# Refining a nanobody against a Facklamia single-strand binding protein

The surface covered by this nanobody consisted mostly of β-strands, bordered by loops and part of a helix, with hydrophobic and charged side chains lying close together. It belonged to a single-strand binding protein family protein from Facklamia, possibly represented here by just one domain.

Target sequence: MSEKFQYKGQVSYQKIIKASDPTLVLFKLKLIDHPLNPTNLIGKEFTALIARKALTFMFEVIIGDYILIYGHFNAKNQFITEKYLIEKRMPRSYEKIIKQLPPHKNL

Starting nanobody: EVQLVESGGGLVQPGGSLRLSCTASGMISSIFRMGWYRQAPGNQRELAATITKGGRTYYADSVKGRFTISRDKNTVYLQMNSLKPEDTAVYYCHLIDDTGGSKLAEYWGQGTQVTVSS

A model of the two together, with the target as the first chain:
Amino acid sequence: MSEKFQYKGQVSYQKIIKASDPTLVLFKLKLIDHPLNPTNLIGKEFTALIARKALTFMFEVIIGDYILIYGHFNAKNQFITEKYLIEKRMPRSYEKIIKQLPPHKNL
Amino acid sequence: EVQLVESGGGLVQPGGSLRLSCTASGMISSIFRMGWYRQAPGNQRELAATITKGGRTYYADSVKGRFTISRDKNTVYLQMNSLKPEDTAVYYCHLIDDTGGSKLAEYWGQGTQVTVSS
Repeated sequence: MSEKFQYKGQVSYQKIIKASDPTLVLFKLKLIDHPLNPTNLIGKEFTALIARKALTFMFEVIIGDYILIYGHFNAKNQFITEKYLIEKRMPRSYEKIIKQLPPHKNL
Repeated sequence: EVQLVESGGGLVQPGGSLRLSCTASGMISSIFRMGWYRQAPGNQRELAATITKGGRTYYADSVKGRFTISRDKNTVYLQMNSLKPEDTAVYYCHLIDDTGGSKLAEYWGQGTQVTVSS
């Protein structure tokens, strides 16, 4: 029985890294200042994987969202997400607009 | 649908104690975590204390040693000792329910006022 851990952070990256058997998503969190996070990891990038319902995660969670994750480290010391909660959502339209804004100013 | 009912808030002098309680009812599957957040005027809501399904506890640095969280089934308690004026806030009960999927469900109480004043 592996030990379980929880982390809270803001999503900074996500990508489907395996398309099937099973679908695997890699995502990254910038860990926030919160008692659930180890003090030495606050503000740092944390990399995690999710396989169960990975496509659902990819569609429901976007960069900028604040999420809680719960899971375990596998034998390769990769974090495997078992449960997640979206605690604060970026506006979906606003997030898309910001990412699509062309850089039109070199000042 | 889940309801959270808080009680135990009030006015207390500095150095005093209060005990908050919160009972969860309704369509609860499996309590993943319960806890207390607080919000003072002009501030963001912040964690005060939380307790996991397995009984592991976490506290904000500002309350460590003074506050004790405990849980009995669907009821969570916060024993607040050595209260300070800076503990004045609305305290919100927080529940995370595990419905069996990968996505957890979150619920909040209405809040109970705690005022620490001489």

Residues are numbered sequentially along each chain, not by an antibody scheme. All structures were predicted, and each outcome came from scoring their interfaces, not from measurement. In each round, a script made swaps in the baseline, the best design so far.

## Round 1: G101S

G101S in CDR3 came out behind in the prediction. Serine kept glycine's backbone hydrogen bond to target K83, while framework L47 lost contact with target H34. The local contacts did not explain the setback.

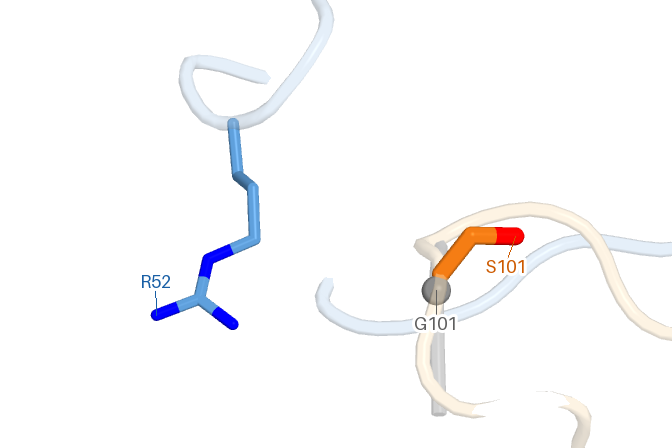
G101S near target R52, with the old side chain gray, the new one orange and the target blue. In every panel, a dashed line is a polar contact in that particular model; only those that persist from model to model count as bonds in the text.

## Round 2: G101S and S102G

Combining G101S with S102G brought a large predicted loss. Binder S102 had rested against target Y84 and shared a backbone-to-backbone hydrogen bond with it, but the variant could not be placed reliably. Since G101S alone had cost less, suspicion fell on the new glycine.

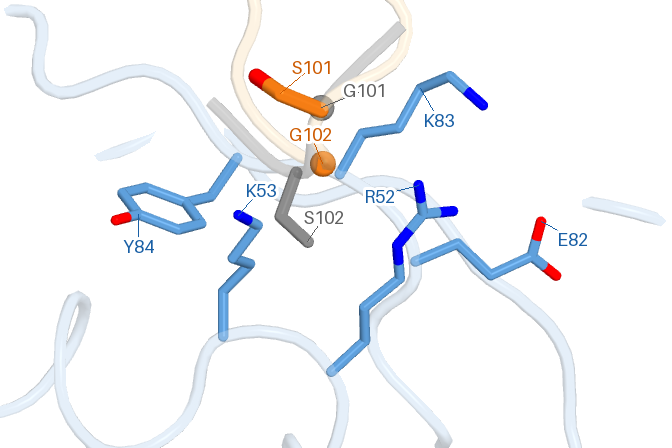
S102G and G101S with target R52, K53, E82, K83 and Y84.

## Round 3: D98E

D98E in CDR3 was far inferior by the score. Aspartate had lain against target K83 in a salt bridge; with glutamate, the binding geometry was uncertain. Both carry the same charge, so the extra methylene may have spoiled a closely spaced pairing.

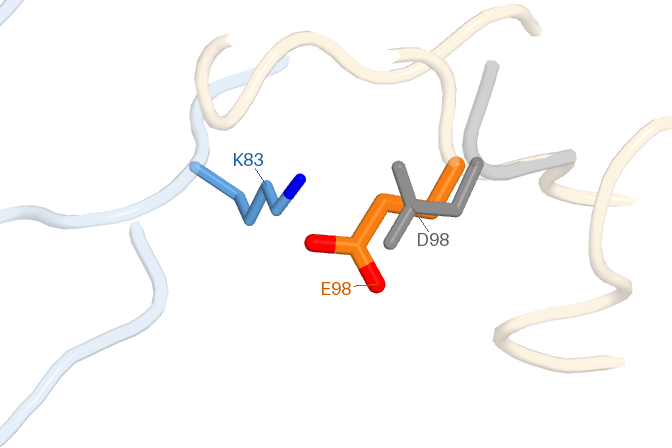
D98E laid onto the baseline's pose, beside target K83.

## Round 4: L104Y

L104Y in CDR3 was predicted to be severely damaging. Leucine had nestled against target K83, Y84 and L85, its backbone hydrogen-bonded to that of Y84. No dependable complex emerged with tyrosine, whose larger, rigid ring may not have fitted.

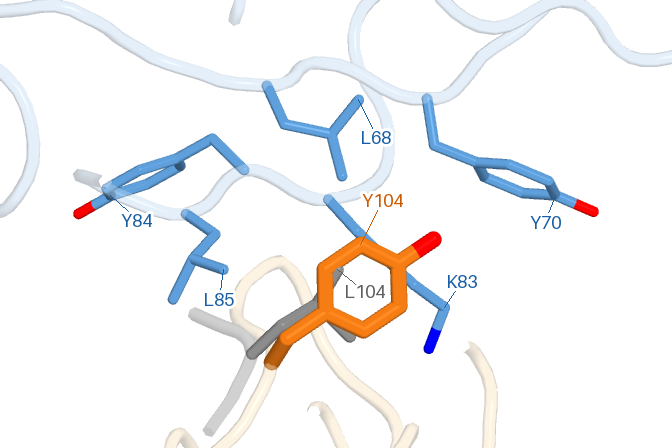
L104Y among target L68, Y70, K83, Y84 and L85.

## Round 5: S102G

S102G alone fell far behind in the prediction, enough to account for round 2. Serine's contacts with target Y84 gave way to an uncertain arrangement. Glycine can make the same backbone bond, but probably left the loop too flexible and offered less surface to the ring.

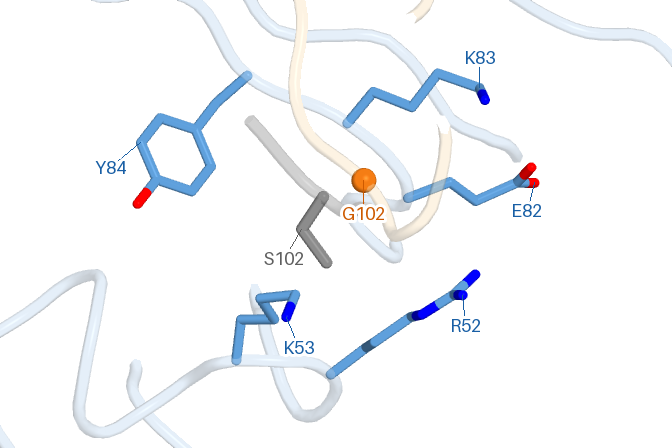
S102G with target R52, K53, E82, K83 and Y84.

## Round 6: L104P

L104P produced a steep predicted loss. Leucine's fit against target K83 through L85 had no reliable replacement. Proline lacks an amide hydrogen and restricts the backbone, so it plausibly disrupted the strand-like pairing with target Y84.

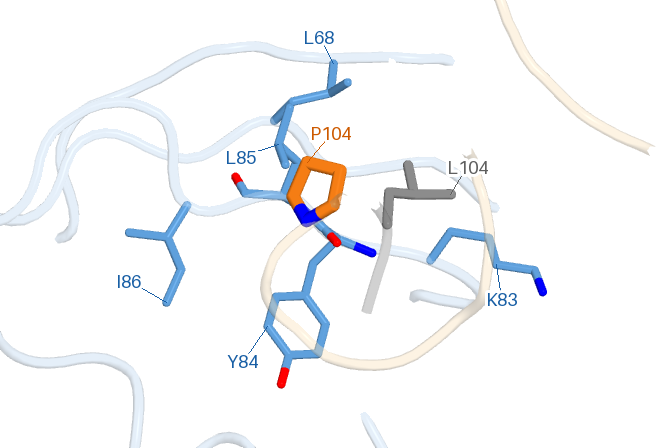
L104P laid onto the baseline's pose, with target L68 and K83 through I86.

## Round 7: F32I and A105I

Together, F32I in CDR1 and A105I in CDR3 were greatly inferior by the score. Binder F32 had leaned on target Y70, while A105 only grazed target L85. The variant's position was unresolved, and neither swap could be blamed separately.

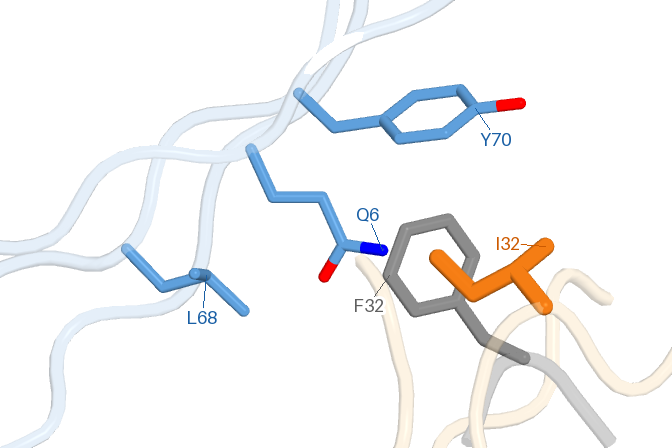
F32I near target Q6, L68 and Y70.

## Round 8: I96P

I96P in CDR3 was predicted to be highly damaging. Isoleucine had made hydrophobic contact with target L85, and proline left the docking uncertain. It may have both shortened that contact and distorted the base of the loop.

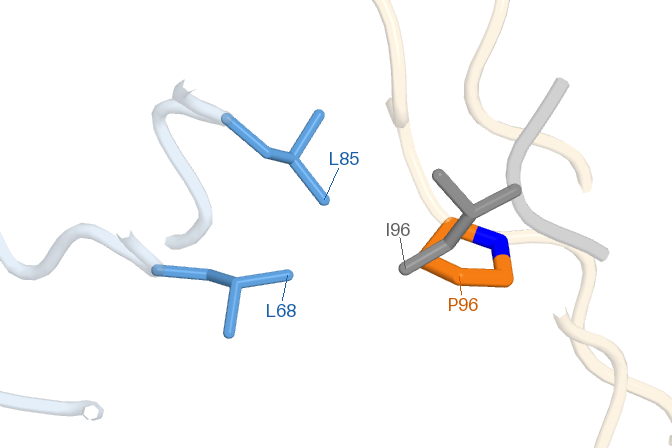
I96P laid onto the baseline's pose, with target L68 and L85.

## Round 9: F32L

F32L came out far behind in the prediction. Phenylalanine had met target Y70, whereas leucine yielded no trustworthy arrangement. Hydrophobicity alone seemed insufficient, and a preference for an aromatic ring would also fit round 7. The starting design remained the baseline.

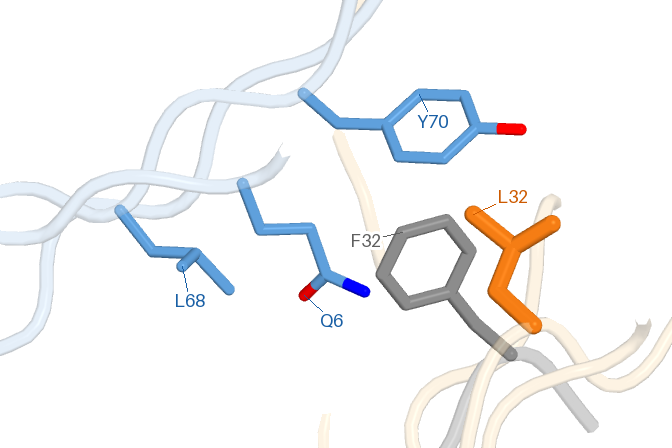
F32L alongside target Q6, L68 and Y70.

## Round 10: A105N

A105N gave a predicted gain and entered the baseline. Like alanine, asparagine only brushed target L85, but binder E106 no longer sat close to the similarly charged target E87. The benefit may therefore have been indirect, through reduced repulsion.

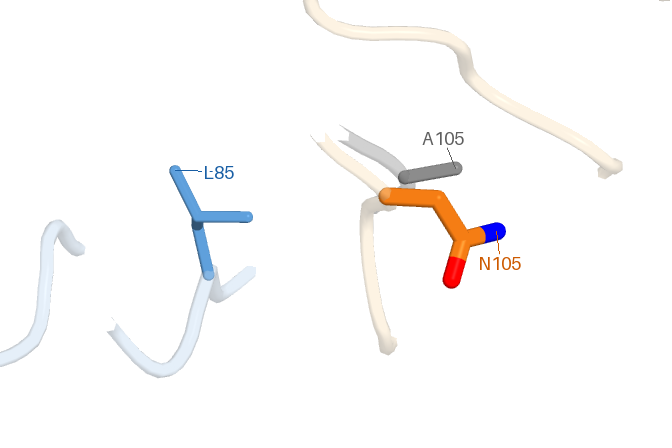
A105N beside target L85.

## Round 11: K103Q

K103Q in CDR3 caused a large predicted loss against the new baseline. Lysine had touched target E60 and Y84, forming a salt bridge with E60. Neutral glutamine cannot supply that attraction, which may explain why the nanobody had no convincing placement.

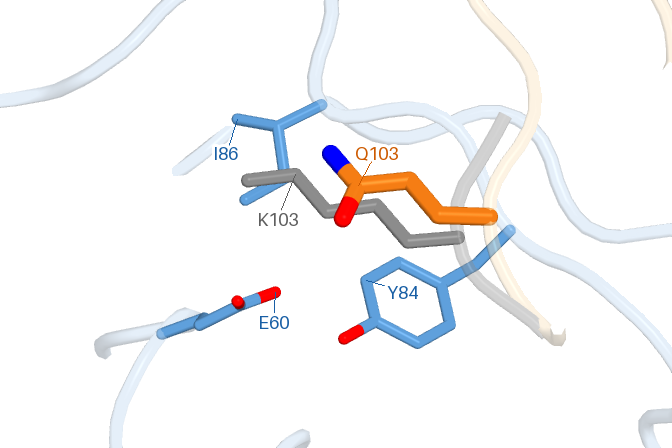
K103Q with target E60, Y84 and I86.

## Round 12: R33E

R33E in CDR1 was superior by the score and was kept alongside A105N. Glutamate preserved arginine's hydrogen bond to target Q6 but dropped its contact with target L36.

Elsewhere, binder F32 reached target Q6, binder Y58 reached target P35, and framework Y37 recovered a hydrogen bond to target K8 seen in the starting design. Binder S102 lost one to the backbone of target R52. The shorter, acidic side chain may have let this face settle better near the positive K8.

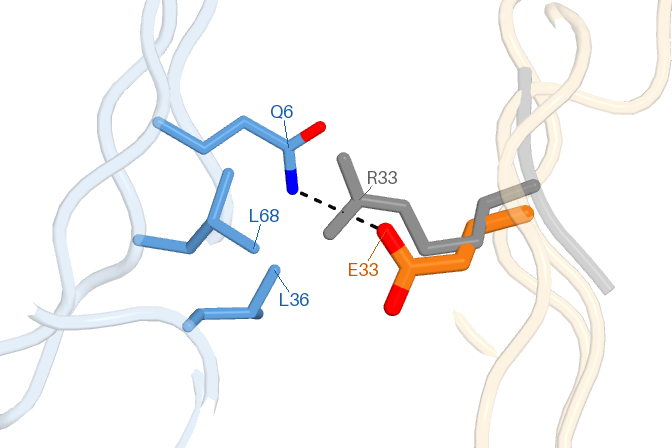
R33E near target Q6, L36 and L68.

## Round 13: E33L

E33L was predicted to be very damaging. Glutamate had hydrogen-bonded to target Q6, which leucine's side chain cannot do, and the modelled complex became unreliable. This position apparently called for a polar group.

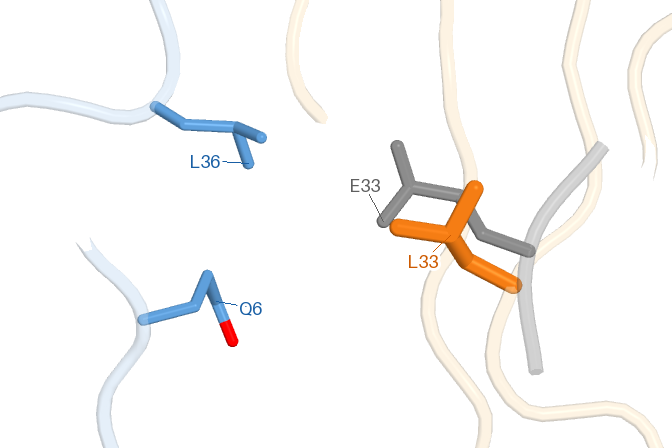
E33L beside target Q6 and L36.

## Round 14: K103Q

K103Q, now on the baseline carrying R33E, was inferior by the score, though less severely than before. Glutamine stayed against target Y84, but the salt bridge to target E60 disappeared. The charge pair thus seemed valuable in itself, with the cost of removing it depending on the rest of the interface.

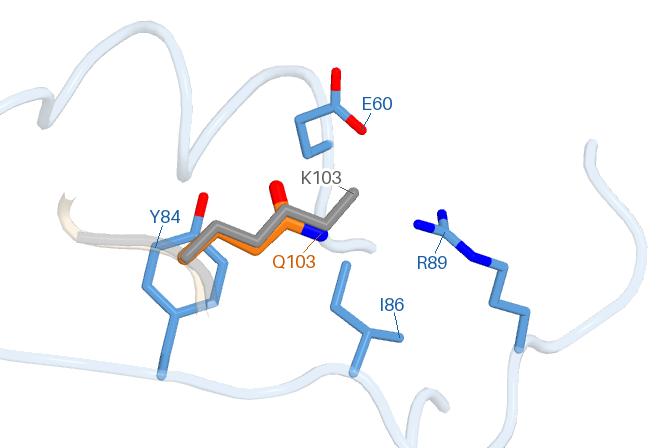
K103Q among target E60, Y84, I86 and R89.

## Round 15: E33K and K103D

The charge reversals E33K and K103D together brought a heavy predicted loss. The old residues had engaged target Q6 and E60 respectively; the variant had no credible docking. Aspartate might have repelled E60, but its share of the loss was not isolated.

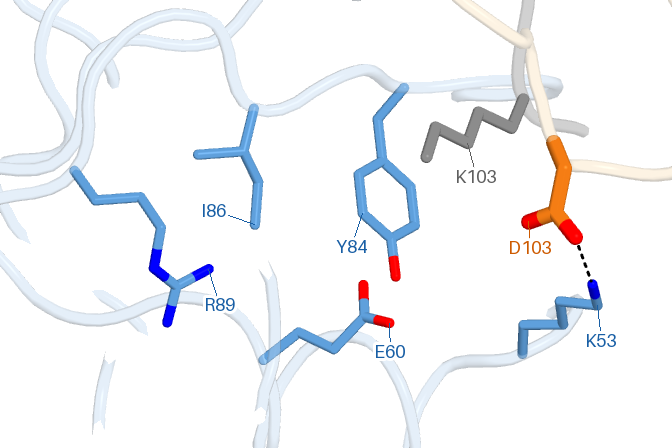
K103D with target K53, E60, Y84, I86 and R89.

## Round 16: K53R and E106Q

K53R in CDR2 and E106Q in CDR3 came out ahead in the prediction, and both joined the baseline. Binder K53 had made no consistent contact, and arginine only skimmed target Y70. Glutamine retained glutamate's contact with target L85 and added a hydrogen bond to the backbone of target E87, while binder K103 settled against target E60.

An amide can donate a hydrogen bond where a carboxylate cannot, which offered a plausible explanation, although neither swap was tested alone.

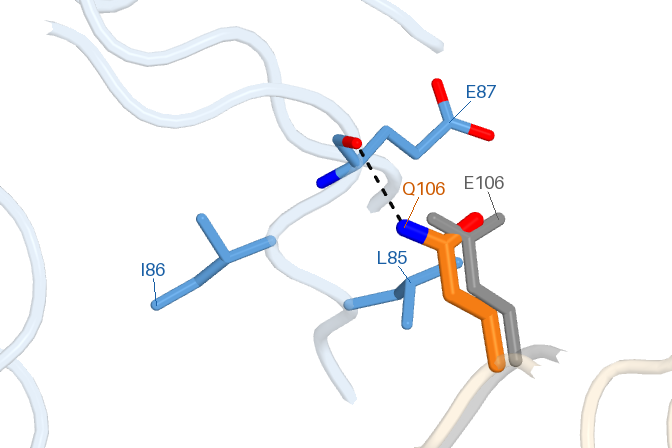
E106Q beside target L85, I86 and E87.

## Round 17: G100R

G100R in CDR3 led to a predicted loss. Both glycine and arginine made only glancing contact with target R52 and K83, so the contacts gave no clear cause. Extra positive charge near these basic residues was one possibility.

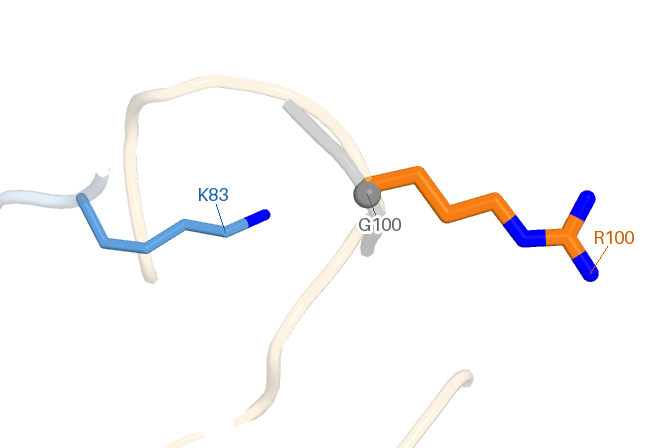
G100R near target K83.

## Round 18: L104N

L104N was far inferior by the score. Leucine's contacts with target K83, Y84 and L85 gave way to an unresolved complex. Asparagine is similar in size but polar; taken with tyrosine and proline, it suggested that this site selected for hydrophobicity, shape and backbone pairing together.

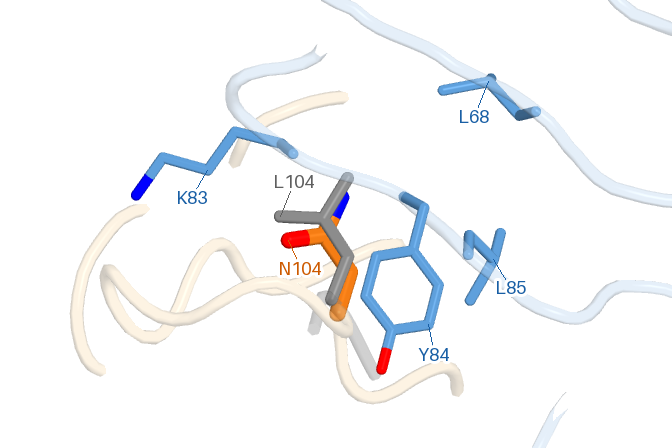
L104N laid onto the baseline's pose, with target L68, K83, Y84 and L85.

## Round 19: E33T

E33T finished behind in the prediction and was discarded. The hydrogen bond to target Q6 vanished, and threonine found no lasting contact. Although polar, it was probably too short to reach where arginine and glutamate had.

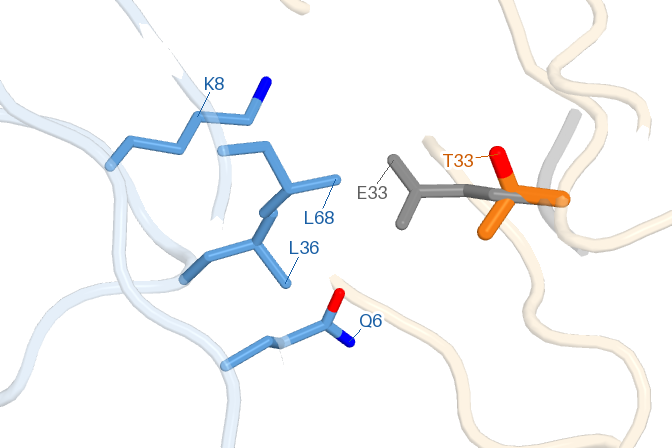
E33T with target Q6, K8, L36 and L68.

## The final design

The best design emerged from round 16, carrying R33E, K53R, A105N and E106Q. It was far superior to the start by the score, and its interface was predicted with confidence.

Final nanobody: EVQLVESGGGLVQPGGSLRLSCTASGMISSIFEMGWYRQAPGNQRELAATITRGGRTYYADSVKGRFTISRDKNTVYLQMNSLKPEDTAVYYCHLIDDTGGSKLNQYWGQGTQVTVSS

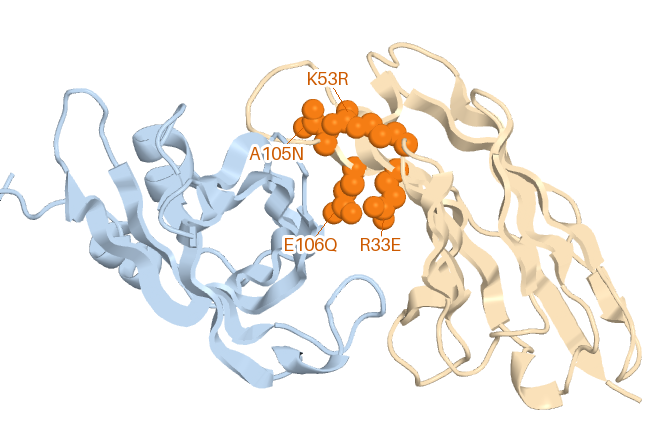
The whole final complex, with the target pale blue, the binder pale orange and side chains that differ from the start as orange spheres.

## What this target wants from a binder

The predictions favored a CDR3 lying along target K83 through E87. Binder S102 and L104 paired their backbones with target Y84, while aliphatic I96 and L104 covered target L85. Two charges flanked this core: a short aspartate at binder position 98 for target K83, and a lysine at 103 for target E60.

In CDR1, the preferred choices were an aromatic ring at 32 against target Y70 and a polar side chain at 33 long enough to reach target Q6, with glutamate the best tried. Framework Y37 and L47 and CDR2 Y58 also made contacts, but were never varied. Toward the end of CDR3, neutral amides were favored at 105 and, in company with K53R, at 106.

The predictions argued against proline at 96 or 104, a bulky or polar replacement for L104, glycine at 102, a longer acid at 98 and removal of the positive charge at 103. They also preferred the glycines at 100 and 101 to the replacements tried.